# Reshaping a minibinder against a PepSY-like protein

The target is a putative beta-lactamase-inhibitor-like, PepSY-like domain-containing protein from Sphingobacteriaceae.

Target sequence, possibly a single domain: MKSIKTTAAILIAASTAITVMAQRSIQIPPAVKASFVKAYPAVKVVKWEKEKGDFEAGFKQGRTQMSATFKADGNQLEAETGISATALPASVIAYIKEHYKSAAIKEAAKITKTATGEVNYEAEVKGRDLLFDGAGKFIKIAKD

The starting design is a helical minibinder of 64 residues: SDEERLRAIFDELRREYDDDDPQLEPPFQDLIDMLRDGELSFDEVVDQIKSMLFFARRMKRRRR

Backbone model:
């Protein structure tokens, strides 16, 4: 059984969370839900965010952190797969060593454009997300 | 109880991530509901809490 009032009234002490949820509540278009379920049928728990008309799902597949981005019509734009820093191309590692010296790579990901198969890599270094192309060539620092 | 332990884990991880976003409370409660319903084990809820915080922190860095 599901409660429509959910935790809203019970969480009066956490009314900020309820208010923010209602203000940030997102309707996931049926086409996006259908595409997600078709692509990731084994996933039980998904977190959704809306970004300029697109929808991004955050989830785990097995032990791997994933995300997937969809247009409102259900067309999947990209998938992002968490990877070990040691799985980054050698040129990415070399770039980071040269420009950030011995700073730790805190997180890494492989990003695949669904329509073309184009790959990018992303590494978090010193609180910045560094973006690289599939050959490991630096593109830019994602918006900070 | 398991739920009290999960609350403590959630609160501790939020502090480690320097996260005070109230948006994460309803999703946490959904995980607790799934635990109660037997759809997730304790360890699966812990994994989902970590996943949720990872995703939230990454989205903050990418804010447009």
């Amino acid at each position: 059984m599901k409660s429509i009032k959910t935790t809203a009234a019970i969480l009066i002490a956490a009314s900020t969370a309820i208010t923010v949820m209602a203000q940030r509540s997102i309707q996931i278009p049926p086409a996006v839900k259908a595409s997600f379920v078709k692509a990731y049928p084994a996933v039980k728990v998904v977190k959704w965010e809306k970004e300029k008309g697109d929808f991004e799902a955050g989830f785990k597949q097995g032990r791997t952190q994933m995300s997937a981005t969809f247009k409102a019509d259900g067309n999947q734009l990209e998938a992002e797969t968490g990877i070990s820093a040691t799985a980054l191309p050698a040129s990415v590692i070399a770039y980071i060593k040269e420009h950030y010296k011995s700073a730790a790579i805190k997180e890494a990901a492989k990003i695949t454009k669904t329509a073309t198969g184009e790959v990018n890599y992303e590494a978090e270094v010193k609180g910045r997300d560094l973006l690289f192309d599939g050959a490991g060539k630096f593109i830019k620092i994602a918006k900070d | 109880s398991d739920e009290e332990r999960l609350r403590a884990i959630f609160d501790e991880l939020r502090r480690e991530y320097d996260d005070d976003d109230p948006q994460l409370e309803p999703p946490f409660q959904d995980l607790i509901d799934m635990l109660r319903d037997g759809e997730l084990s304790f360890d699966e809820v812990v994994d989902q809490i970590k996943s949720m915080l990872f995703f939230a922190r990454r989205m903050k860095r990418r804010r447009r």

The site spreads across the target's strands and neighboring loops. One side presents R24, I26, V45 and the lysines K44, K47 and K60. The other is acidic, with E49, E56, E80, E107, E122, E124 and D129. All structures and binding outcomes here are computed, not measured.

## 1. R61Y

Binder R61, on helix 3, forms salt bridges with target E124 and D129. The predicted result for R61Y is a loss of binding relative to the starting design. The tyrosine only grazes target K143, so it probably gives up the charge pairing with little in return.

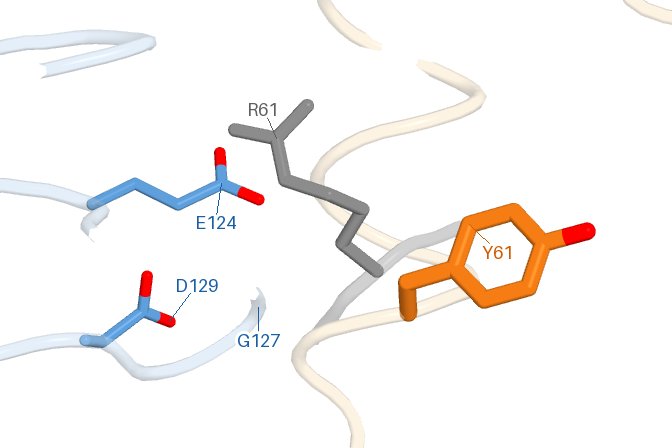
R61Y near target E124, G127 and D129, with the old side chain gray, the new one orange and target residues blue. Dashes in these pictures mark polar contacts in a single prediction; a bond that most other predictions lack is treated as absent in the text.

## 2. Q23D+P26Y+R61H

On the binder's helix 2, Q23 rests against target R24 and P26 has no steady partner, while R61 holds its salt bridges from helix 3. Modeling suggests that this variant retains about the same affinity.

D23 brushes target S25 and Y26 stays unengaged. H61 lies against target E124, G127 and K143 and hydrogen-bonds to D129, which may offset the missing salt bridges. The starting design remains the running best.

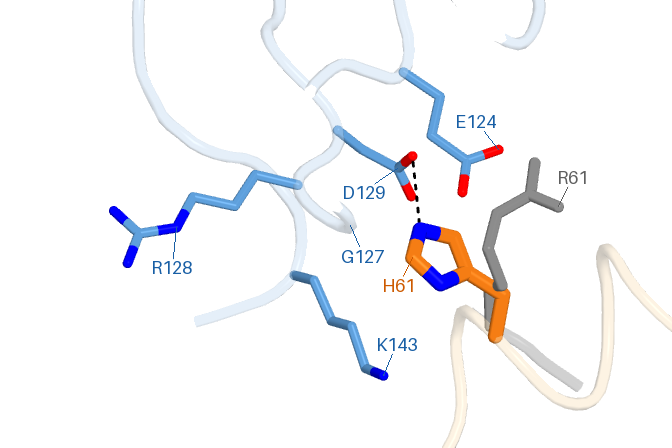
R61H among target E124, G127, D129 and K143.

## 3. D30K+F55T+M59Q

Binder D30 has no steady contact, F55 covers target K47, E49 and E56 through G58, and M59 leans on E49 and E56. With these substitutions installed, the design is predicted to be a far superior binder, and it becomes the running best.

K30 reaches target K44, T55 hydrogen-bonds to Q65, and Q59 hydrogen-bonds to K47. The pose shifts: some contacts with target V45 go, while binder D21 pairs with K47 and binder Q23 bonds to the R24 backbone. Polar side chains plausibly suit this charged surface better than greasy ones, though no single substitution can take the credit.

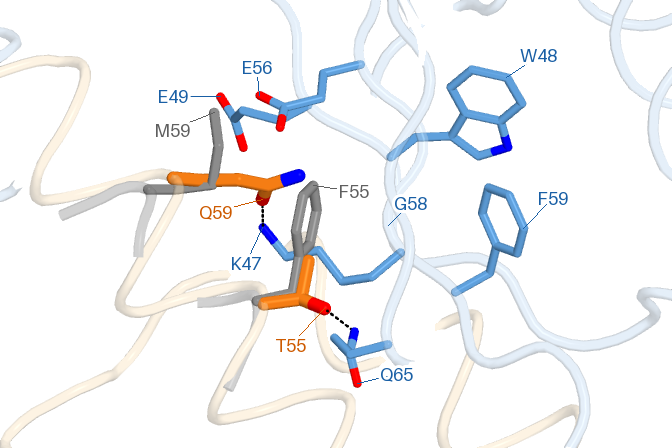
F55T and M59Q facing target K47, E49, E56 and Q65.

## 4. L24P+D47E+F54Y

Binder L24 touches target K47, D47 pairs with target K60, and F54 lies against Q65 and E107. The computed result is weaker binding than the running best.

E47 pairs with target K60 and R63, and Y54 adds a hydrogen bond to E80. However, P24 loses target K47, and the shifted pose breaks binder D21's salt bridge. Proline may distort helix 2, but its effect is not isolated.

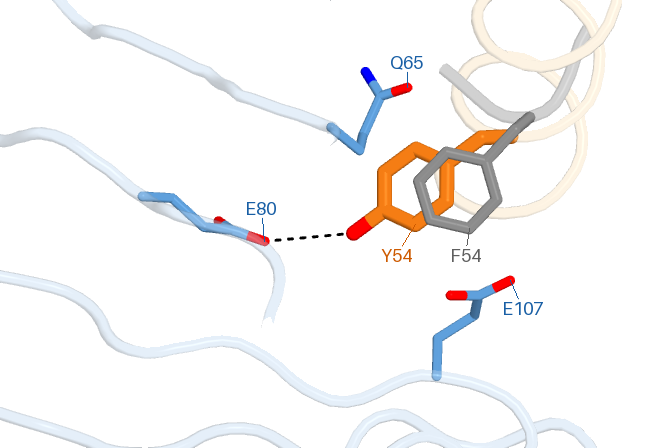
F54Y beside target Q65, E80 and E107.

## 5. L24Y

This variant changes only binder L24, which sits against target K47. Modeling suggests a large loss of affinity. Tyrosine still touches K47, but the binder moves toward V45, losing the D21 salt bridge and the hydrogen bond to target R24. The ring may be too bulky for the earlier pose.

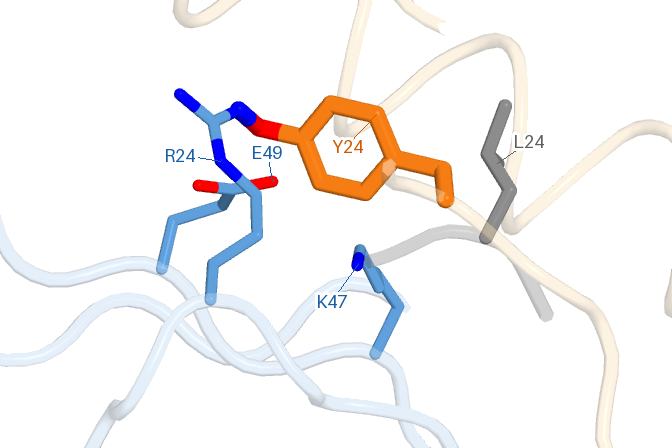
L24Y near target R24, K47 and E49, with the old binder laid onto the new pose.

## 6. P22Y

Binder P22, at the start of helix 2, only grazes target R24. With P22Y installed, the design is expected to be a far inferior binder. No reliable pose emerges, so contacts cannot explain the loss. Proline may matter for shaping the helix start.

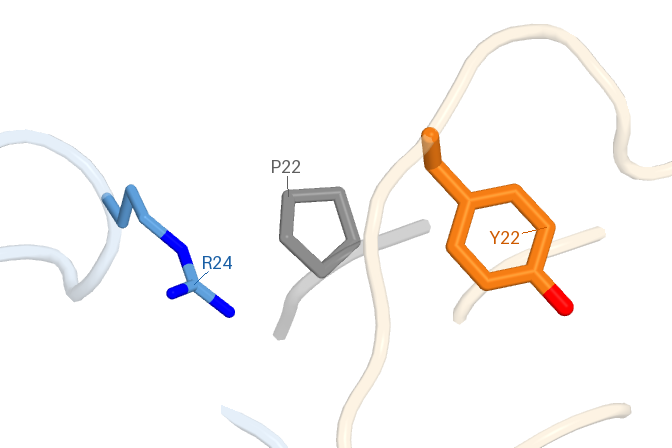
P22Y near target R24, with the variant laid onto the earlier design's pose.

## 7. K30D+S51L+A56E

Binder K30 touches target K44, S51 contacts K60 and hydrogen-bonds to Q65, and A56 skims K47. The predicted result is a large loss of binding, with no dependable placement on the target. Leucine cannot make serine's side-chain hydrogen bond, but any of these substitutions could be responsible.

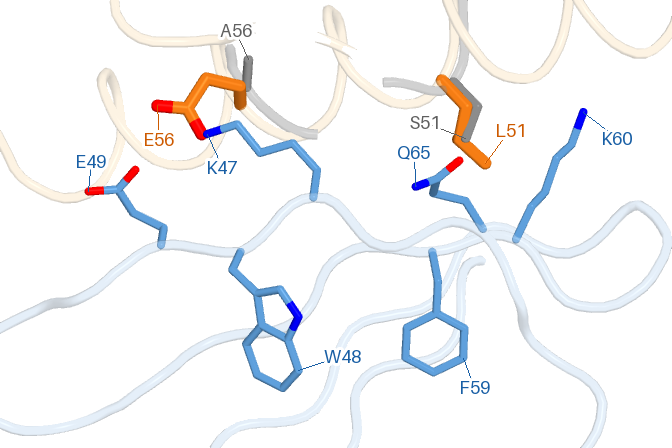
S51L and A56E near target K47, E49, K60 and Q65, with the variant laid onto the earlier design's pose.

## 8. Q48E+F54D+R61F

Binder Q48 lightly contacts target V45 and K60, F54 rests on Q65 and E107, and R61 pairs with E124 and D129. Modeling suggests that affinity stays about level, and the running best is kept.

E48 and D54 make little or no contact. F61 spreads over target E124 and G127 through D129, while binder M52 picks up V45 and K47. This new packing may compensate for what is lost.

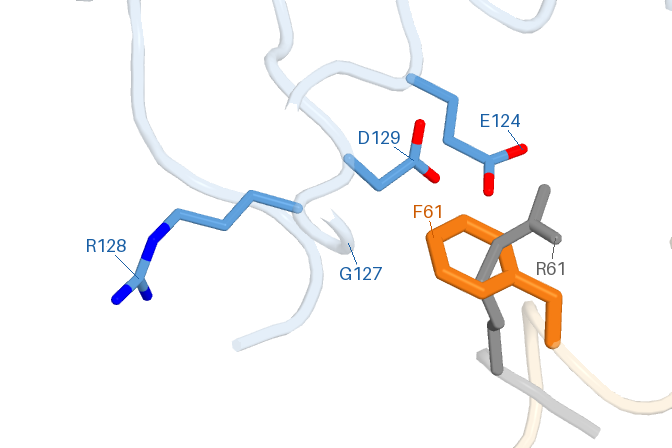
R61F against target E124, G127, R128 and D129.

## 9. P26R+F54Y+R61Y

Binder P26 brushes target S25, F54 meets Q65 and E107, and R61 bridges to E124 and D129. With all three replaced, the design is predicted to bind far more weakly. Its pose is too uncertain to interpret. R61Y was unfavorable alone in the starting design and may contribute here.

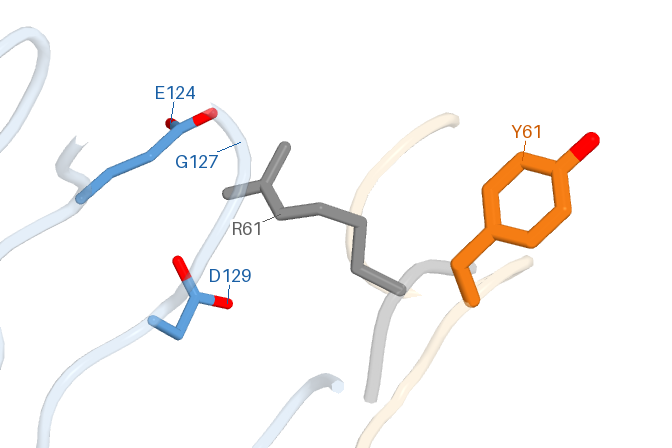
R61Y near target E124, G127 and D129.

## 10. Q48F

Binder Q48 makes only glancing contact with target V45 and K60. For Q48F, computed binding falls far below the running best. No trustworthy pose is available to show why. Glutamate was tolerated here in combination, so the ring's bulk or hydrophobicity may be the problem.

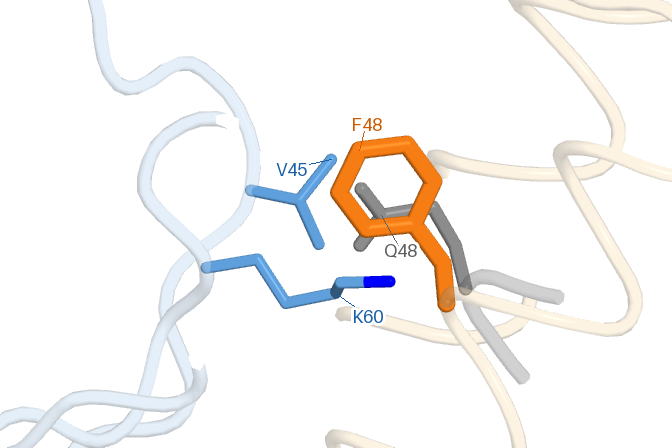
Q48F beside target V45 and K60.

## 11. A56E

Binder A56, just within reach of target K47, now changes alone. Modeling suggests that affinity drops sharply.

E56 pairs with target K47 and hydrogen-bonds to target Q23, but sits near the like-charged E49. The pose shifts and binder D21 loses K47. The new acid probably displaces an existing partner while bringing repulsion of its own, which could also help explain variant 7.

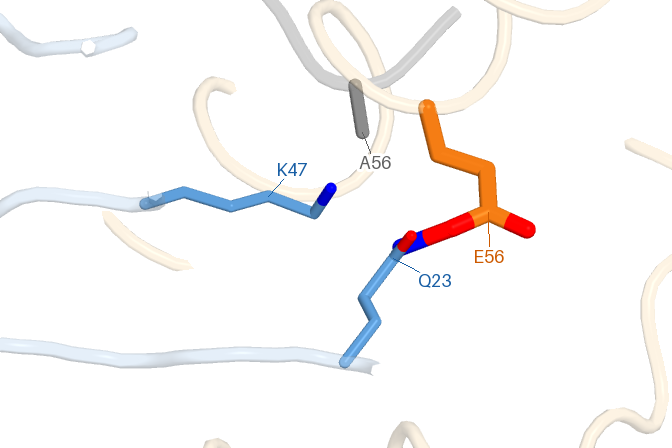
A56E beside target Q23 and K47.

## 12. P22L

Binder P22 has just a faint contact with target R24. With leucine installed, the design is expected to be a much poorer binder. L22 finds no steady partner, and the shifted binder loses D21's salt bridge and its hydrogen bond to target R24. Together with P22Y, this suggests that proline positions its neighbors.

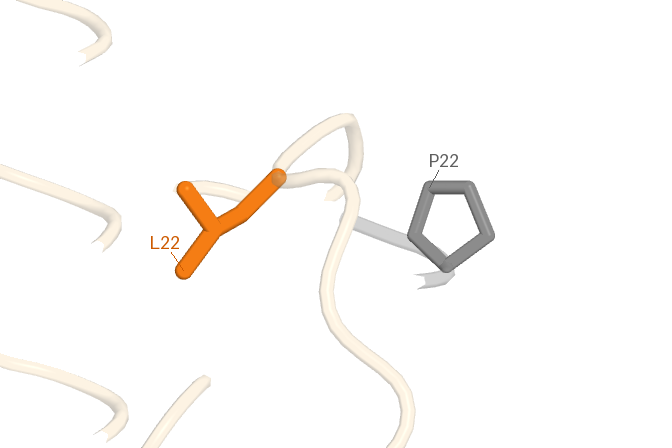
P22L, with the old binder laid onto the new pose and no target residue close enough to draw.

## 13. Q59K

Binder Q59 hydrogen-bonds to target K47 and lies against E49 and E56. The predicted result for Q59K is a loss of binding.

Lysine forms a salt bridge with E49 but drops the bond to K47. The pose shifts, and binder Q23 and P27 also leave K47. Glutamine likely fits these mixed charges because it can accept a hydrogen bond, which charged lysine cannot.

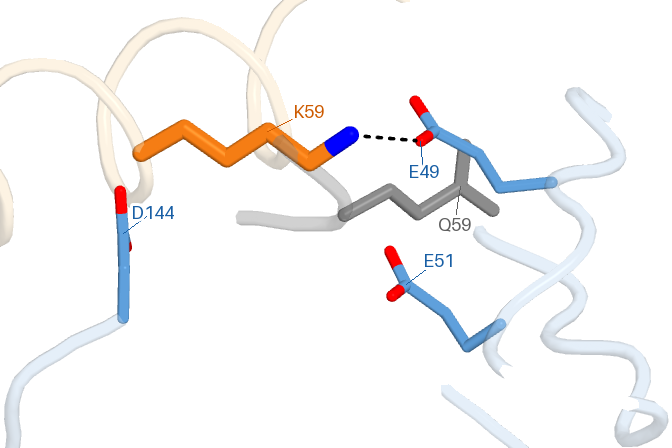
Q59K near target E49, E51 and D144, with the old binder laid onto the new pose.

## 14. Q23N

Binder Q23 hydrogen-bonds to the backbone of target R24 and I26 and touches S25, I26 and K47. Modeling suggests that Q23N gains affinity, making this variant the running best.

N23 keeps the I26 bond, gives up R24 and adds a hydrogen bond to target E49, while binder P26 settles against S25. The shorter amide seems better sized to link the target's loop and strand.

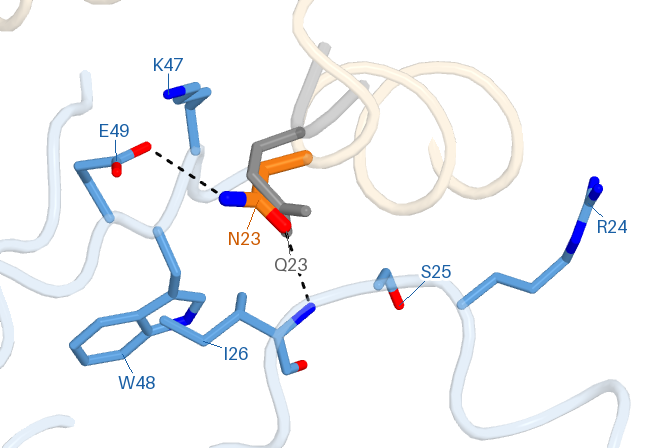
Q23N among target R24, S25, I26, K47 and E49.

## 15. R62A

Binder R62 forms salt bridges with target E80 and E122. With R62A installed, the design is predicted to be an inferior binder. Alanine only skims target D129, and binder Q59 loses contact with E56. Reaching this acidic patch probably takes a long, positive side chain.

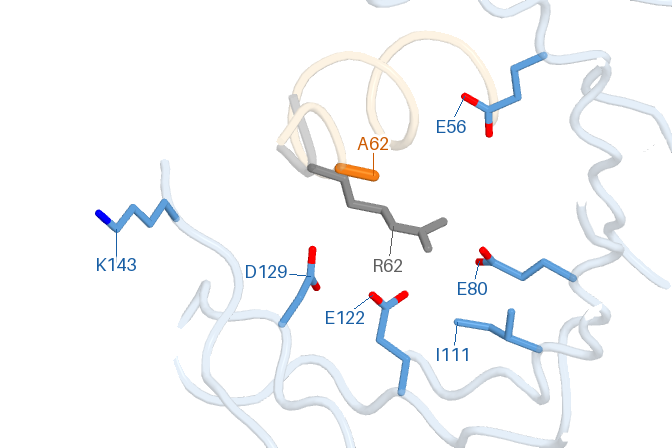
R62A near target E56, E80, E122 and D129.

## 16. P22W

Binder P22 now brushes target R24 and S25. For P22W, the computed result is a large loss of binding, with no credible pose. As with tyrosine and leucine, losing proline's backbone constraint is a plausible cause.

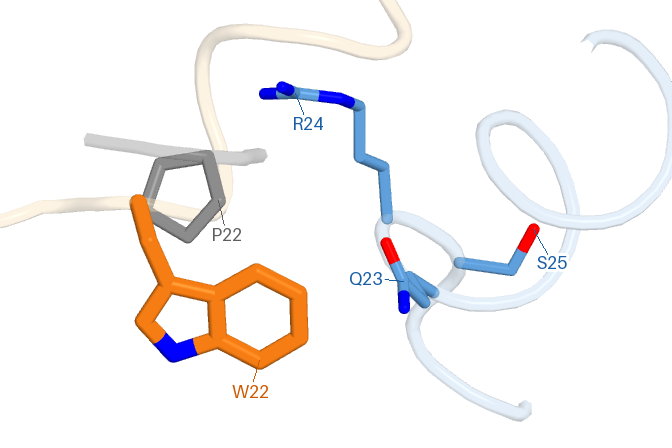
P22W near target Q23, R24 and S25.

## What the target wants

The overall best is variant 14, which carries Q23N+D30K+F55T+M59Q. It has a confidently modeled interface and is predicted to bind far better than the start.

Final sequence: SDEERLRAIFDELRREYDDDDPNLEPPFQKLIDMLRDGELSFDEVVDQIKSMLFTARRQKRRRR

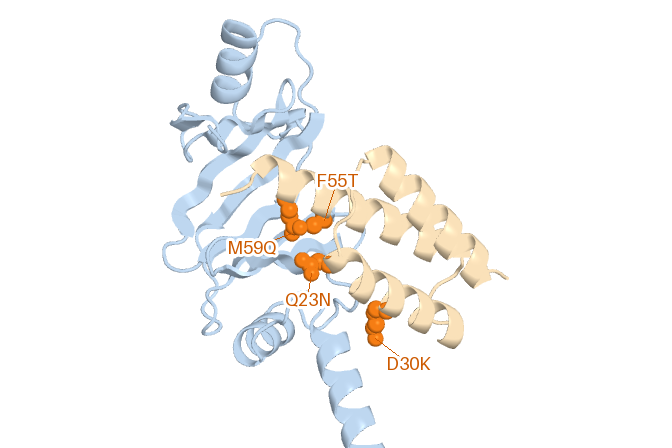
The final complex, with the target pale blue, the binder pale orange and side chains that differ from the start as orange spheres.

Around the binder's helix 2, the predictions favor an acid at 21 to pair with target K47, proline at 22, a short amide at 23 linking target I26 and E49, and leucine at 24. Binder K30 rests on target K44, though its benefit is seen only together with T55 and Q59.

Along helix 3, they favor neutral hydrogen-bonding residues in the middle: S51 and T55 toward target Q65, and Q59 toward K47. Further along, binder R58 and R62 meet target E80 and E122. Position 61 appears to need either arginine's salt bridges or replacement packing, as histidine and phenylalanine provide in combined variants.

The predictions argue against replacing binder P22, shortening R62, or introducing tyrosine at 24 or 61, phenylalanine at 48, glutamate at 56 or lysine at 59. Even a new salt bridge appears to be a poor trade when it disturbs the network around target K47.